# Designing a minibinder against a cyanobacterial PIN domain

An exposed strand edge poses a mixed chemical problem. Its backbone needs hydrogen-bond partners, while the nonpolar side chains around it are best shielded from water and the charged ones kept solvated or paired. Our target, a PIN domain-containing protein from Cyanophyceae, offers such an edge beside a helical surface.

Target sequence: MDNKPPIKVIIDTNLWISFLIGKQLAGLKYLLIEKTLVPIFSPQLLNEINLVTKRPKLQKHFSQRKVQELLELLSIIGLCIEALR

Starting 77-residue minibinder: QSISAKELAELYYEENGIKYSDSTVKEKYATLYFVEDEDGEIIIVNNSNKKPLSIKEYEKAQESLDKLIEFVKKLRQ

A model of the two together, with the target as the first chain:
Amino acid sequence: MDNKPPIKVIIDTNLWISFLIGKQLAGLKYLLIEKTLVPIFSPQLLNEINLVTKRPKLQKHFSQRKVQELLELLSIIGLCIEALR
Amino acid sequence: QSISAKELAELYYEENGIKYSDSTVKEKYATLYFVEDEDGEIIIVNNSNKKPLSIKEYEKAQESLDKLIEFVKKLRQ
Repeated sequence: MDNKPPIKVIIDTNLWISFLIGKQLAGLKYLLIEKTLVPIFSPQLLNEINLVTKRPKLQKHFSQRKVQELLELLSIIGLCIEALR
Repeated sequence: QSISAKELAELYYEENGIKYSDSTVKEKYATLYFVEDEDGEIIIVNNSNKKPLSIKEYEKAQESLDKLIEFVKKLRQ
């Protein structure tokens, strides 16, 4: 058996946006879905992704459907930490 | 109200009773930190600027994503 524990990752908003723009969407998404990578996030991070991706300059590079798919994926497979302050 | 990857890492380690410090960093590449906790888990932290980037800057950040994916694949081979 070559099952290893998942690798936990903490990625900020800007790298998630870079992910939405880039060509490696399928590669990273595959790692997330199979739980090789488990993202750690907070509600504040999800809200920031949602707000920044609505900027007109960015909307030419990805659809809001892709943004919602990312947010849903993070909510389903990720680890949510509340920022207490 | 934004939260940085460093702040999230600090919260995560605090909740698990582990003090996050630069001495726990195994490897640094560009804006990626590779950290291994006491249980042998690897936590990769991206510590970039909080401000929104230009399109060119987002495209440049693709290099960090490529490195992250490459590093993960090496760990799992």

All structures and binding changes here are a computer model's predictions, not observations. In the starting complex, the binder's third strand pairs with target Lys8 and Ile10, flanked by the binder's two helices. Each mutant is made from, and compared with, the best design so far, called the template.

## I43Q and K51Q

Binder Ile43, in the third strand, rests against target Lys8 and Ile10, while loop residue Lys51 makes a backbone hydrogen bond to target Asn14. My guess, from the model, is that these changes greatly weaken binding. The mutant cannot be placed reliably on the target. A polar amide may cover Ile10 poorly, but the two changes cannot be separated.

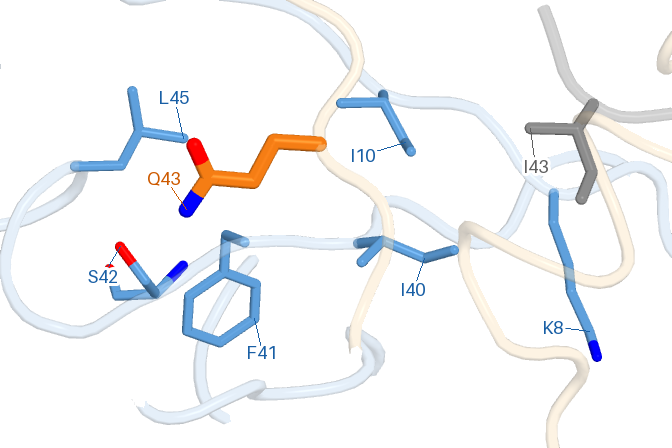
I43Q overlaid on the template's pose near target Lys8 and Ile10, with the old side chain gray, the new one orange and target residues blue. Here and below, any dashes link polar atoms that lie close in one sampled model; only those that persist from model to model count as bonds in the text.

## D66I

Asp66, in the binder's second helix, only grazes target Gln24. The bottom line on D66I is poorer predicted binding. Isoleucine reaches target Phe19 and Gln24, but backbone hydrogen bonds from binder Asn49 and Tyr58 disappear. The added nonpolar contact may come at the price of a disturbed fit elsewhere.

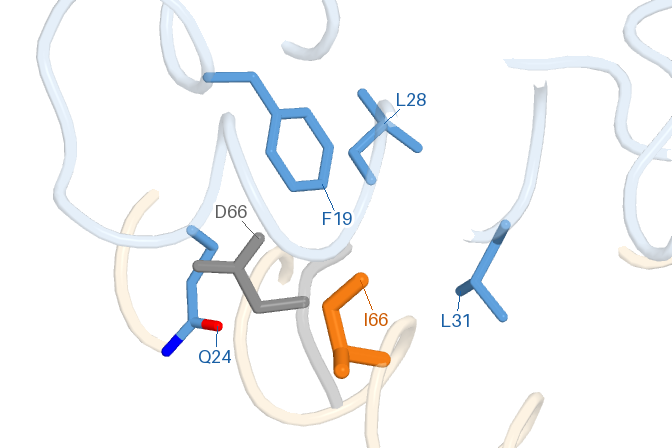
D66I near target Phe19 and Gln24, with the old binder overlaid on the new pose.

## S2H and I69Y

Near the binder's N-terminus, Ser2 touches target Glu48; in the second helix, Ile69 lies against target Gly27, Leu28 and Leu31. The predicted change in binding is essentially none. His2 hydrogen-bonds to Glu48, and Tyr69 keeps the old contacts while bonding to the Leu28 backbone. Losses at binder Ile43, Val72 and Leu75 may offset these gains.

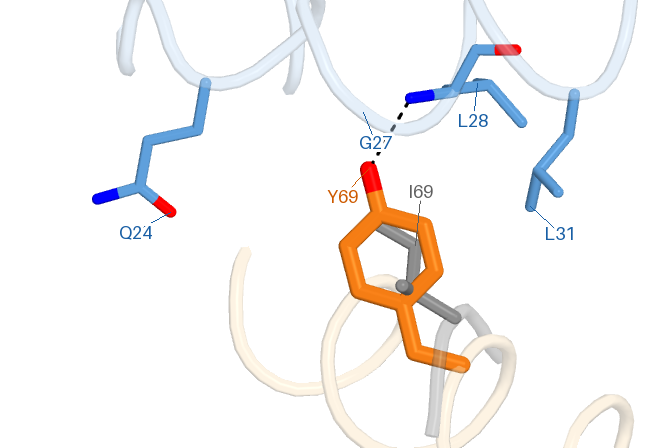
I69Y beside target Gly27, Leu28 and Leu31.

## I69S and R76Q

Binder Ile69 covers that same patch, while Arg76, at the end of the helix, contacts target Lys4 and Ile7 and hydrogen-bonds to the Pro5 backbone. I expect this pair to weaken binding severely. No dependable bound arrangement emerges. Both replacements are shorter, and serine offers the target leucines little nonpolar surface, so either could loosen the helix.

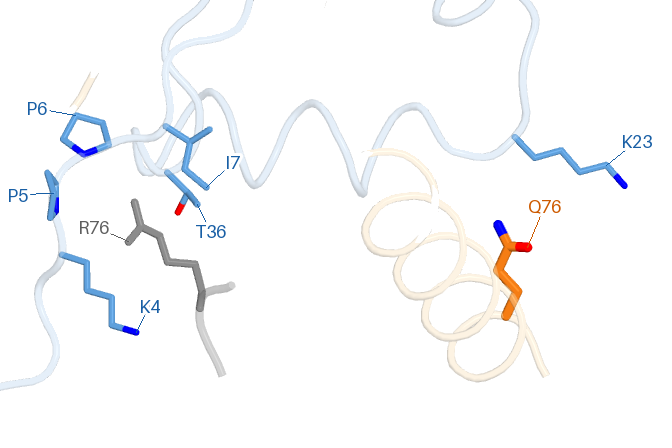
R76Q overlaid on the template's pose near target Lys4, Pro5 and Ile7.

## E15Q

Glu15, in the binder's first helix, brushes target Ile81. The model's verdict on E15Q is improved binding. Gln15 hydrogen-bonds to the backbone of target Glu82, and binder Leu11 gains contact with Ile81. An amide can donate a hydrogen bond where a carboxylate cannot, and probably sits more comfortably beside an acidic residue. This mutant becomes the template.

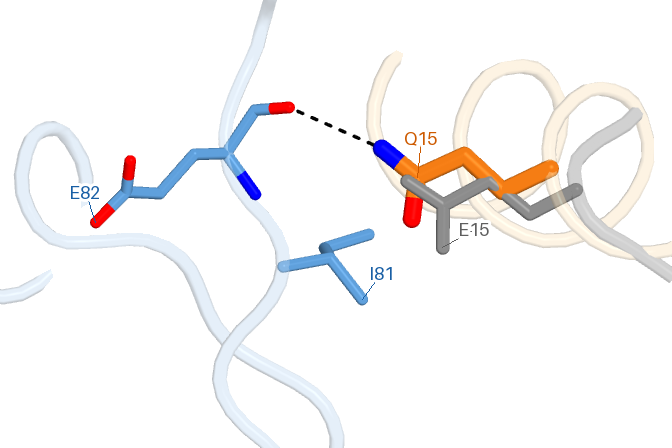
E15Q beside target Ile81 and Glu82.

## F34I and N46V

Phe34, in the binder's second strand, has no lasting target contact. Asn46, in the third, pairs with the backbone of target Ile10, hydrogen-bonds to Asp12 and touches Leu15. Predicted binding shows a large increase.

Val46 extends the backbone pairing to Asp12 and nestles against target Ile11 and Leu15, while Ile34 stays off the interface. Valine favors strands and suits these nonpolar neighbors, which makes it a plausible cause, although Ile34 could contribute through the binder's fold. Both changes enter the template.

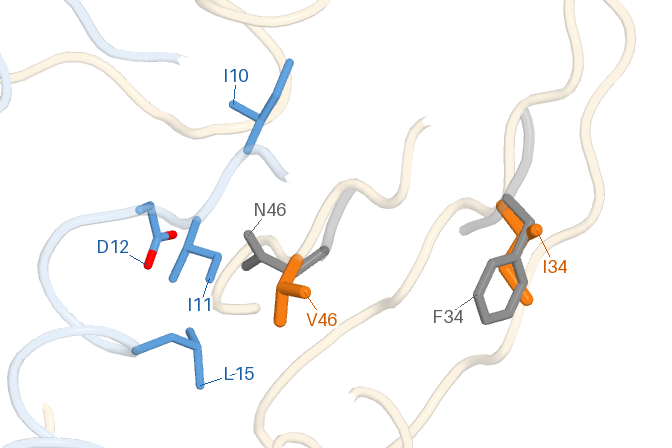
N46V and F34I, with target Ile10, Ile11, Asp12 and Leu15.

## A30Q and L75V

Binder Ala30, in the second strand, touches target Leu15, and Leu75, in the second helix, meets target Ile7. My guess is that this mutant binds far more weakly. Gln30 hardly reaches Leu15, whereas Val75 retains Ile7. Glutamine may be too bulky and polar for its site, or valine's low helix propensity may be the cost.

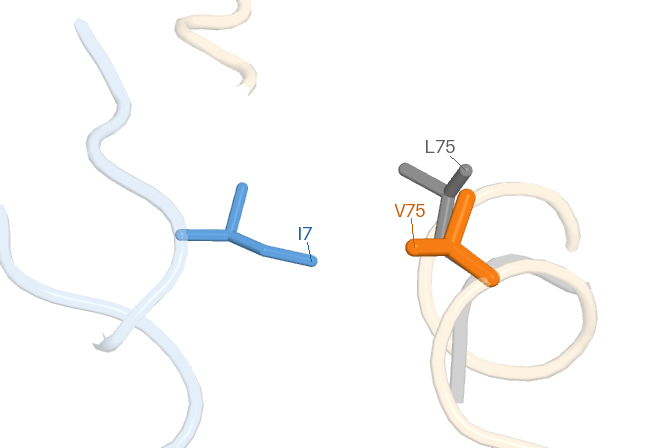
L75V beside target Ile7.

## I44G and L65M

Binder Ile44 pairs with the backbone of target Lys8 and Ile10 and leans on Ile7. Helical Leu65 covers target Leu15, Ser18 and Phe19. The bottom line is much poorer predicted binding. Gly44 keeps the pairing but loses Ile7, and Met65 trades Ser18 for target Ile11. Backbone bonds alone may be insufficient when glycine leaves a cavity and a more flexible strand, though methionine may share the blame.

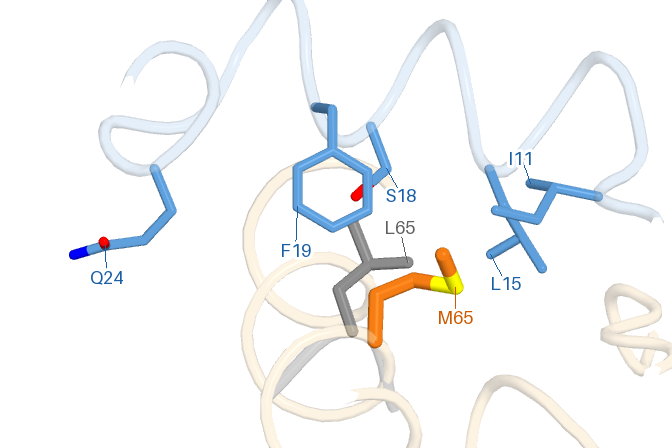
L65M among target Ile11, Leu15, Ser18 and Phe19.

## S4G and S48Y

Binder loop residue Ser4 makes no persistent target contact. Ser48, in the third strand, hydrogen-bonds to target Asp12 and Asn14. The computed effect on binding is a large decrease. Tyr48 keeps a backbone bond to Asp12 and touches Asn14 and target Leu15, but loses serine's other hydrogen bonds. A small hydroxyl probably fits this polar spot better, although Gly4, still without contacts, may add unhelpful flexibility.

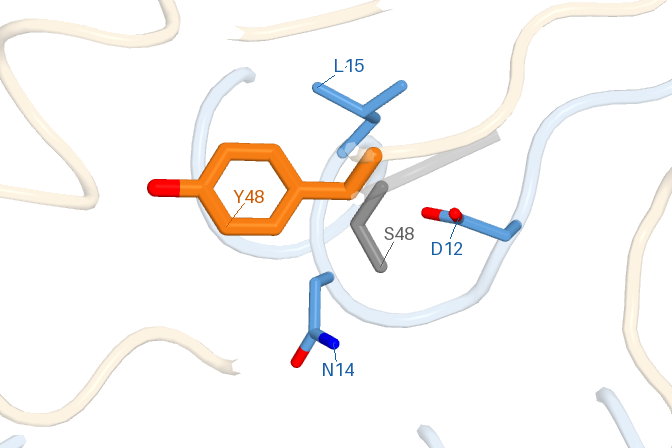
S48Y beside target Asp12, Asn14 and Leu15.

## L65I and V72W

In the binder's second helix, Leu65 lies over target Leu15, Ser18 and Phe19, and Val72 meets target Leu37. I expect these changes to weaken binding greatly. Neither new residue holds a target contact, and binder Leu68 loses Phe19. Isoleucine's early branch or tryptophan's bulk may keep the helix from seating, so hydrophobicity alone seems insufficient.

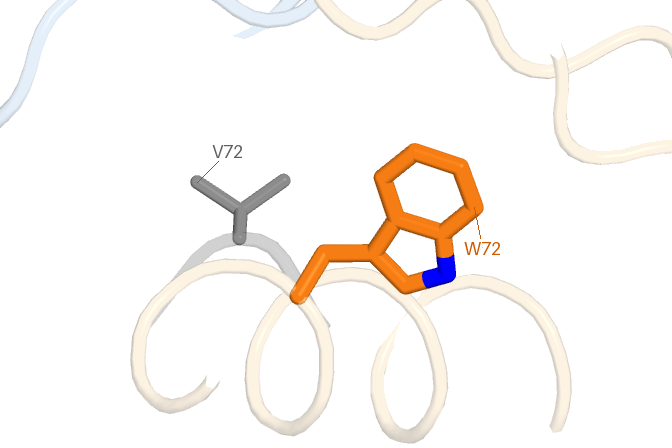
V72W with the old binder overlaid on the new pose and no target residue near enough to draw.

## E41N and I55E

Binder Glu41, in the third strand, forms a salt bridge with target Lys8. Ile55, early in the second helix, touches target His61. The modelled result is improved binding.

Asn41 gives up its salt bridge and merely skims target Pro5. Glu55 forms one with target Lys60 and hydrogen-bonds to His61, while binder Tyr12 regains a hydrogen bond to Lys8. An acid plausibly suits this basic patch, though neither change is tested alone. Both are carried into the template.

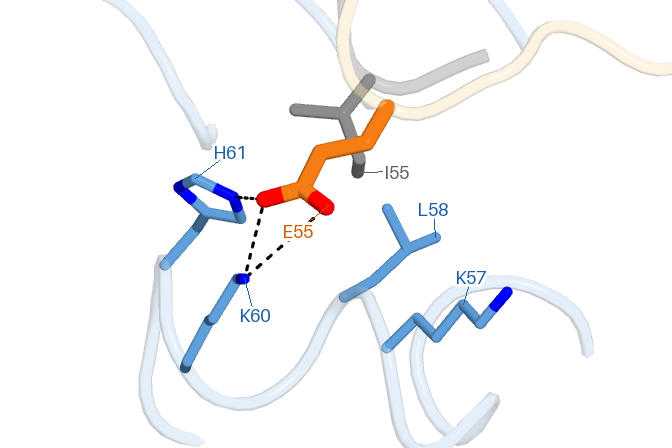
I55E near target Lys57, Leu58, Lys60 and His61.

## A9T and D66E

Ala9, in the binder's first helix, lightly touches target Ile10, and binder Asp66 now hydrogen-bonds to target Gln24. Predicted binding falls sharply. Thr9 presses against Ile10, Glu66 touches Gln24 without the bond, and binder Ala5 and Lys51 lose polar links to target Asp12. Threonine may crowd the helix, or aspartate's short reach may matter, which would also fit D66I.

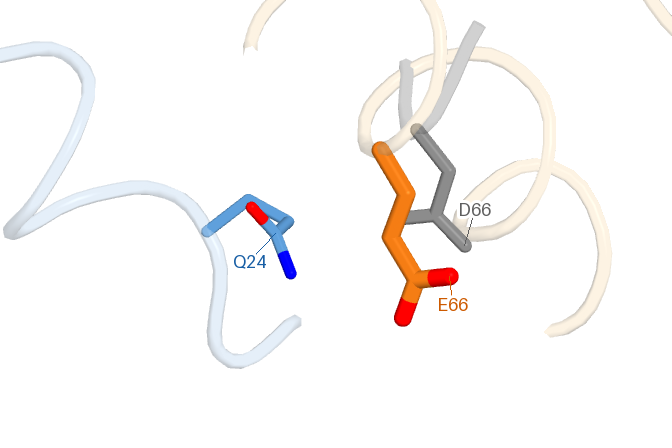
D66E beside target Gln24.

## I42V

Binder Ile42, in the third strand, contacts target Ile7 and pairs with the Lys8 backbone. My guess is that I42V leaves binding about the same. Valine preserves both interactions, suggesting that the extra carbon contributes little. The template keeps isoleucine.

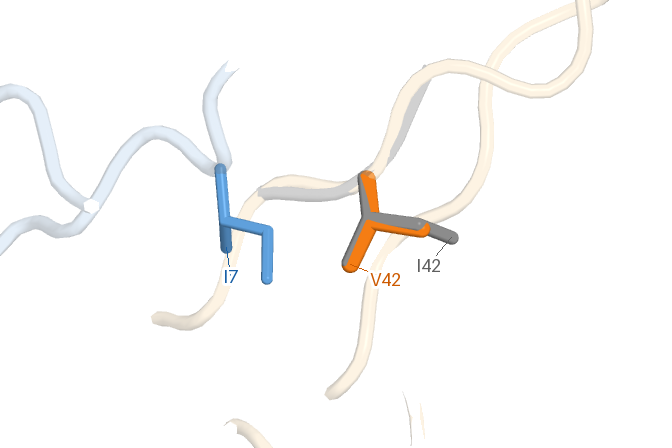
I42V beside target Ile7.

## L68Y and R76Y

In the second helix, binder Leu68 touches target Phe19. Binder Arg76 now forms a salt bridge with target Asp2, touches Lys4 and bonds to the Pro5 and Thr36 backbones. The bottom line is far poorer predicted binding. Tyr68 loses Phe19, while Tyr76 spreads along target Lys4 to Ile7 but forfeits the salt bridge. Broader contact may not replace arginine's charge, or the ring at 68 may fit badly.

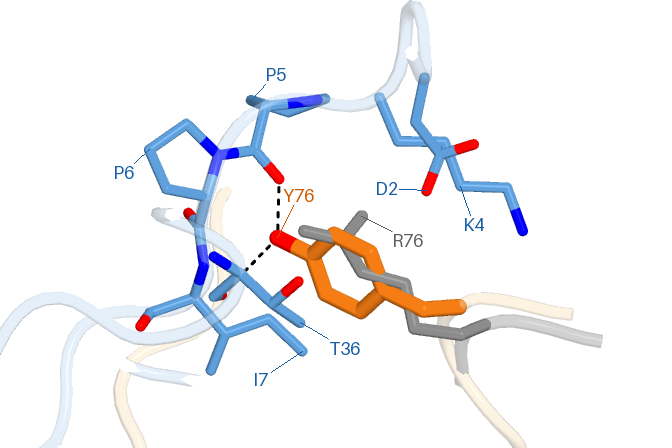
R76Y near target Asp2, Lys4, Pro5, Pro6, Ile7 and Thr36.

## I3G and L68V

Binder loop residue Ile3 grazes target Ser42, Leu45 and Ala83, and binder Leu68 meets target Phe19. The computed change in binding is negligible. Both replacements lose their contacts, while binder Ser2 gains target Gln44 and Glu48. Leu68's contact with Phe19 thus seems dispensable, unless those gains mask its loss. The template stands.

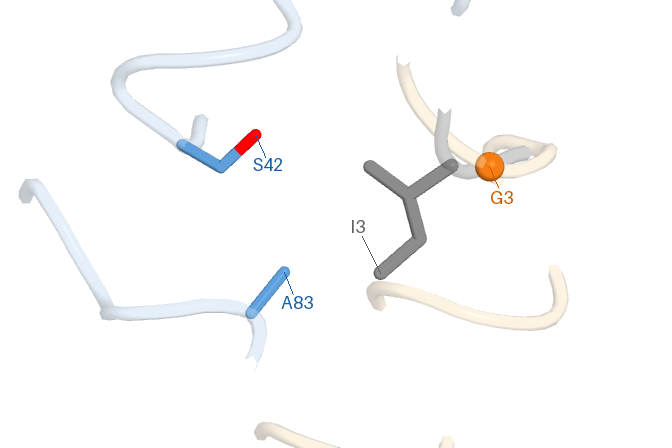
I3G near target Ser42 and Ala83.

## I44L and L68Q

Binder Ile44 sits in the paired strand against target Ile7, and binder Leu68 rests on target Phe19. I expect this pair to weaken binding substantially. Leu44 keeps its interactions and adds target Val9, Gln68 loses Phe19, and binder Ala5 and Lys51 release target Asp12. Since Val68 also loses Phe19, that loss is an unconvincing explanation. Leucine's lower strand propensity or glutamine's polarity may matter, but the contacts do not settle it.

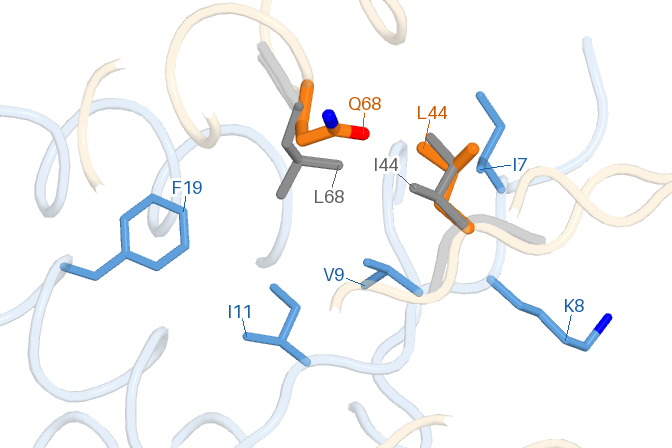
I44L and L68Q, with target Ile7, Lys8, Val9, Ile11 and Phe19.

## What this target wants from a binder

The best design carries E15Q, F34I, E41N, N46V and I55E. It is predicted to bind far better than the start, with a confidently modelled interface.

Final sequence: QSISAKELAELYYEQNGIKYSDSTVKEKYATLYIVEDEDGNIIIVVNSNKKPLSEKEYEKAQESLDKLIEFVKKLRQ

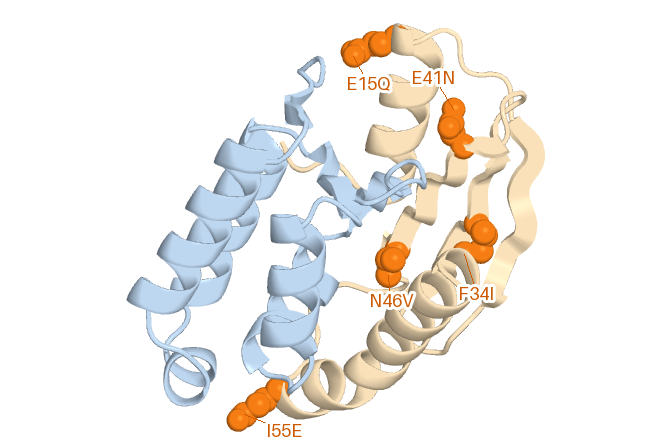
The final complex, with the target pale blue, the binder pale orange and side chains that differ from the start as orange spheres.

The predictions favor a strand of β-branched, nonpolar residues at binder positions 42 to 46, paired with target Lys8, Ile10 and Asp12. Beside it, binder Tyr58, Leu65, Val72 and Leu75 cover the target's nonpolar surface.

Around this core, they favor polar groups matched to their partners. On the binder, that means an amide at 15 for the target's Glu82 backbone, serine at 48 for Asn14, an acid at 55 for Lys60 and His61, aspartate at 66 for Gln24, and arginine at 76 for Asp2.

They argue against glycine or glutamine in the middle of the paired strand, aromatic bulk at 48 or 72, and reshaping Ile44 or Leu65. Most of these lessons come from paired changes, so individual assignments remain tentative, and a new contact helps little if it displaces a well-matched one.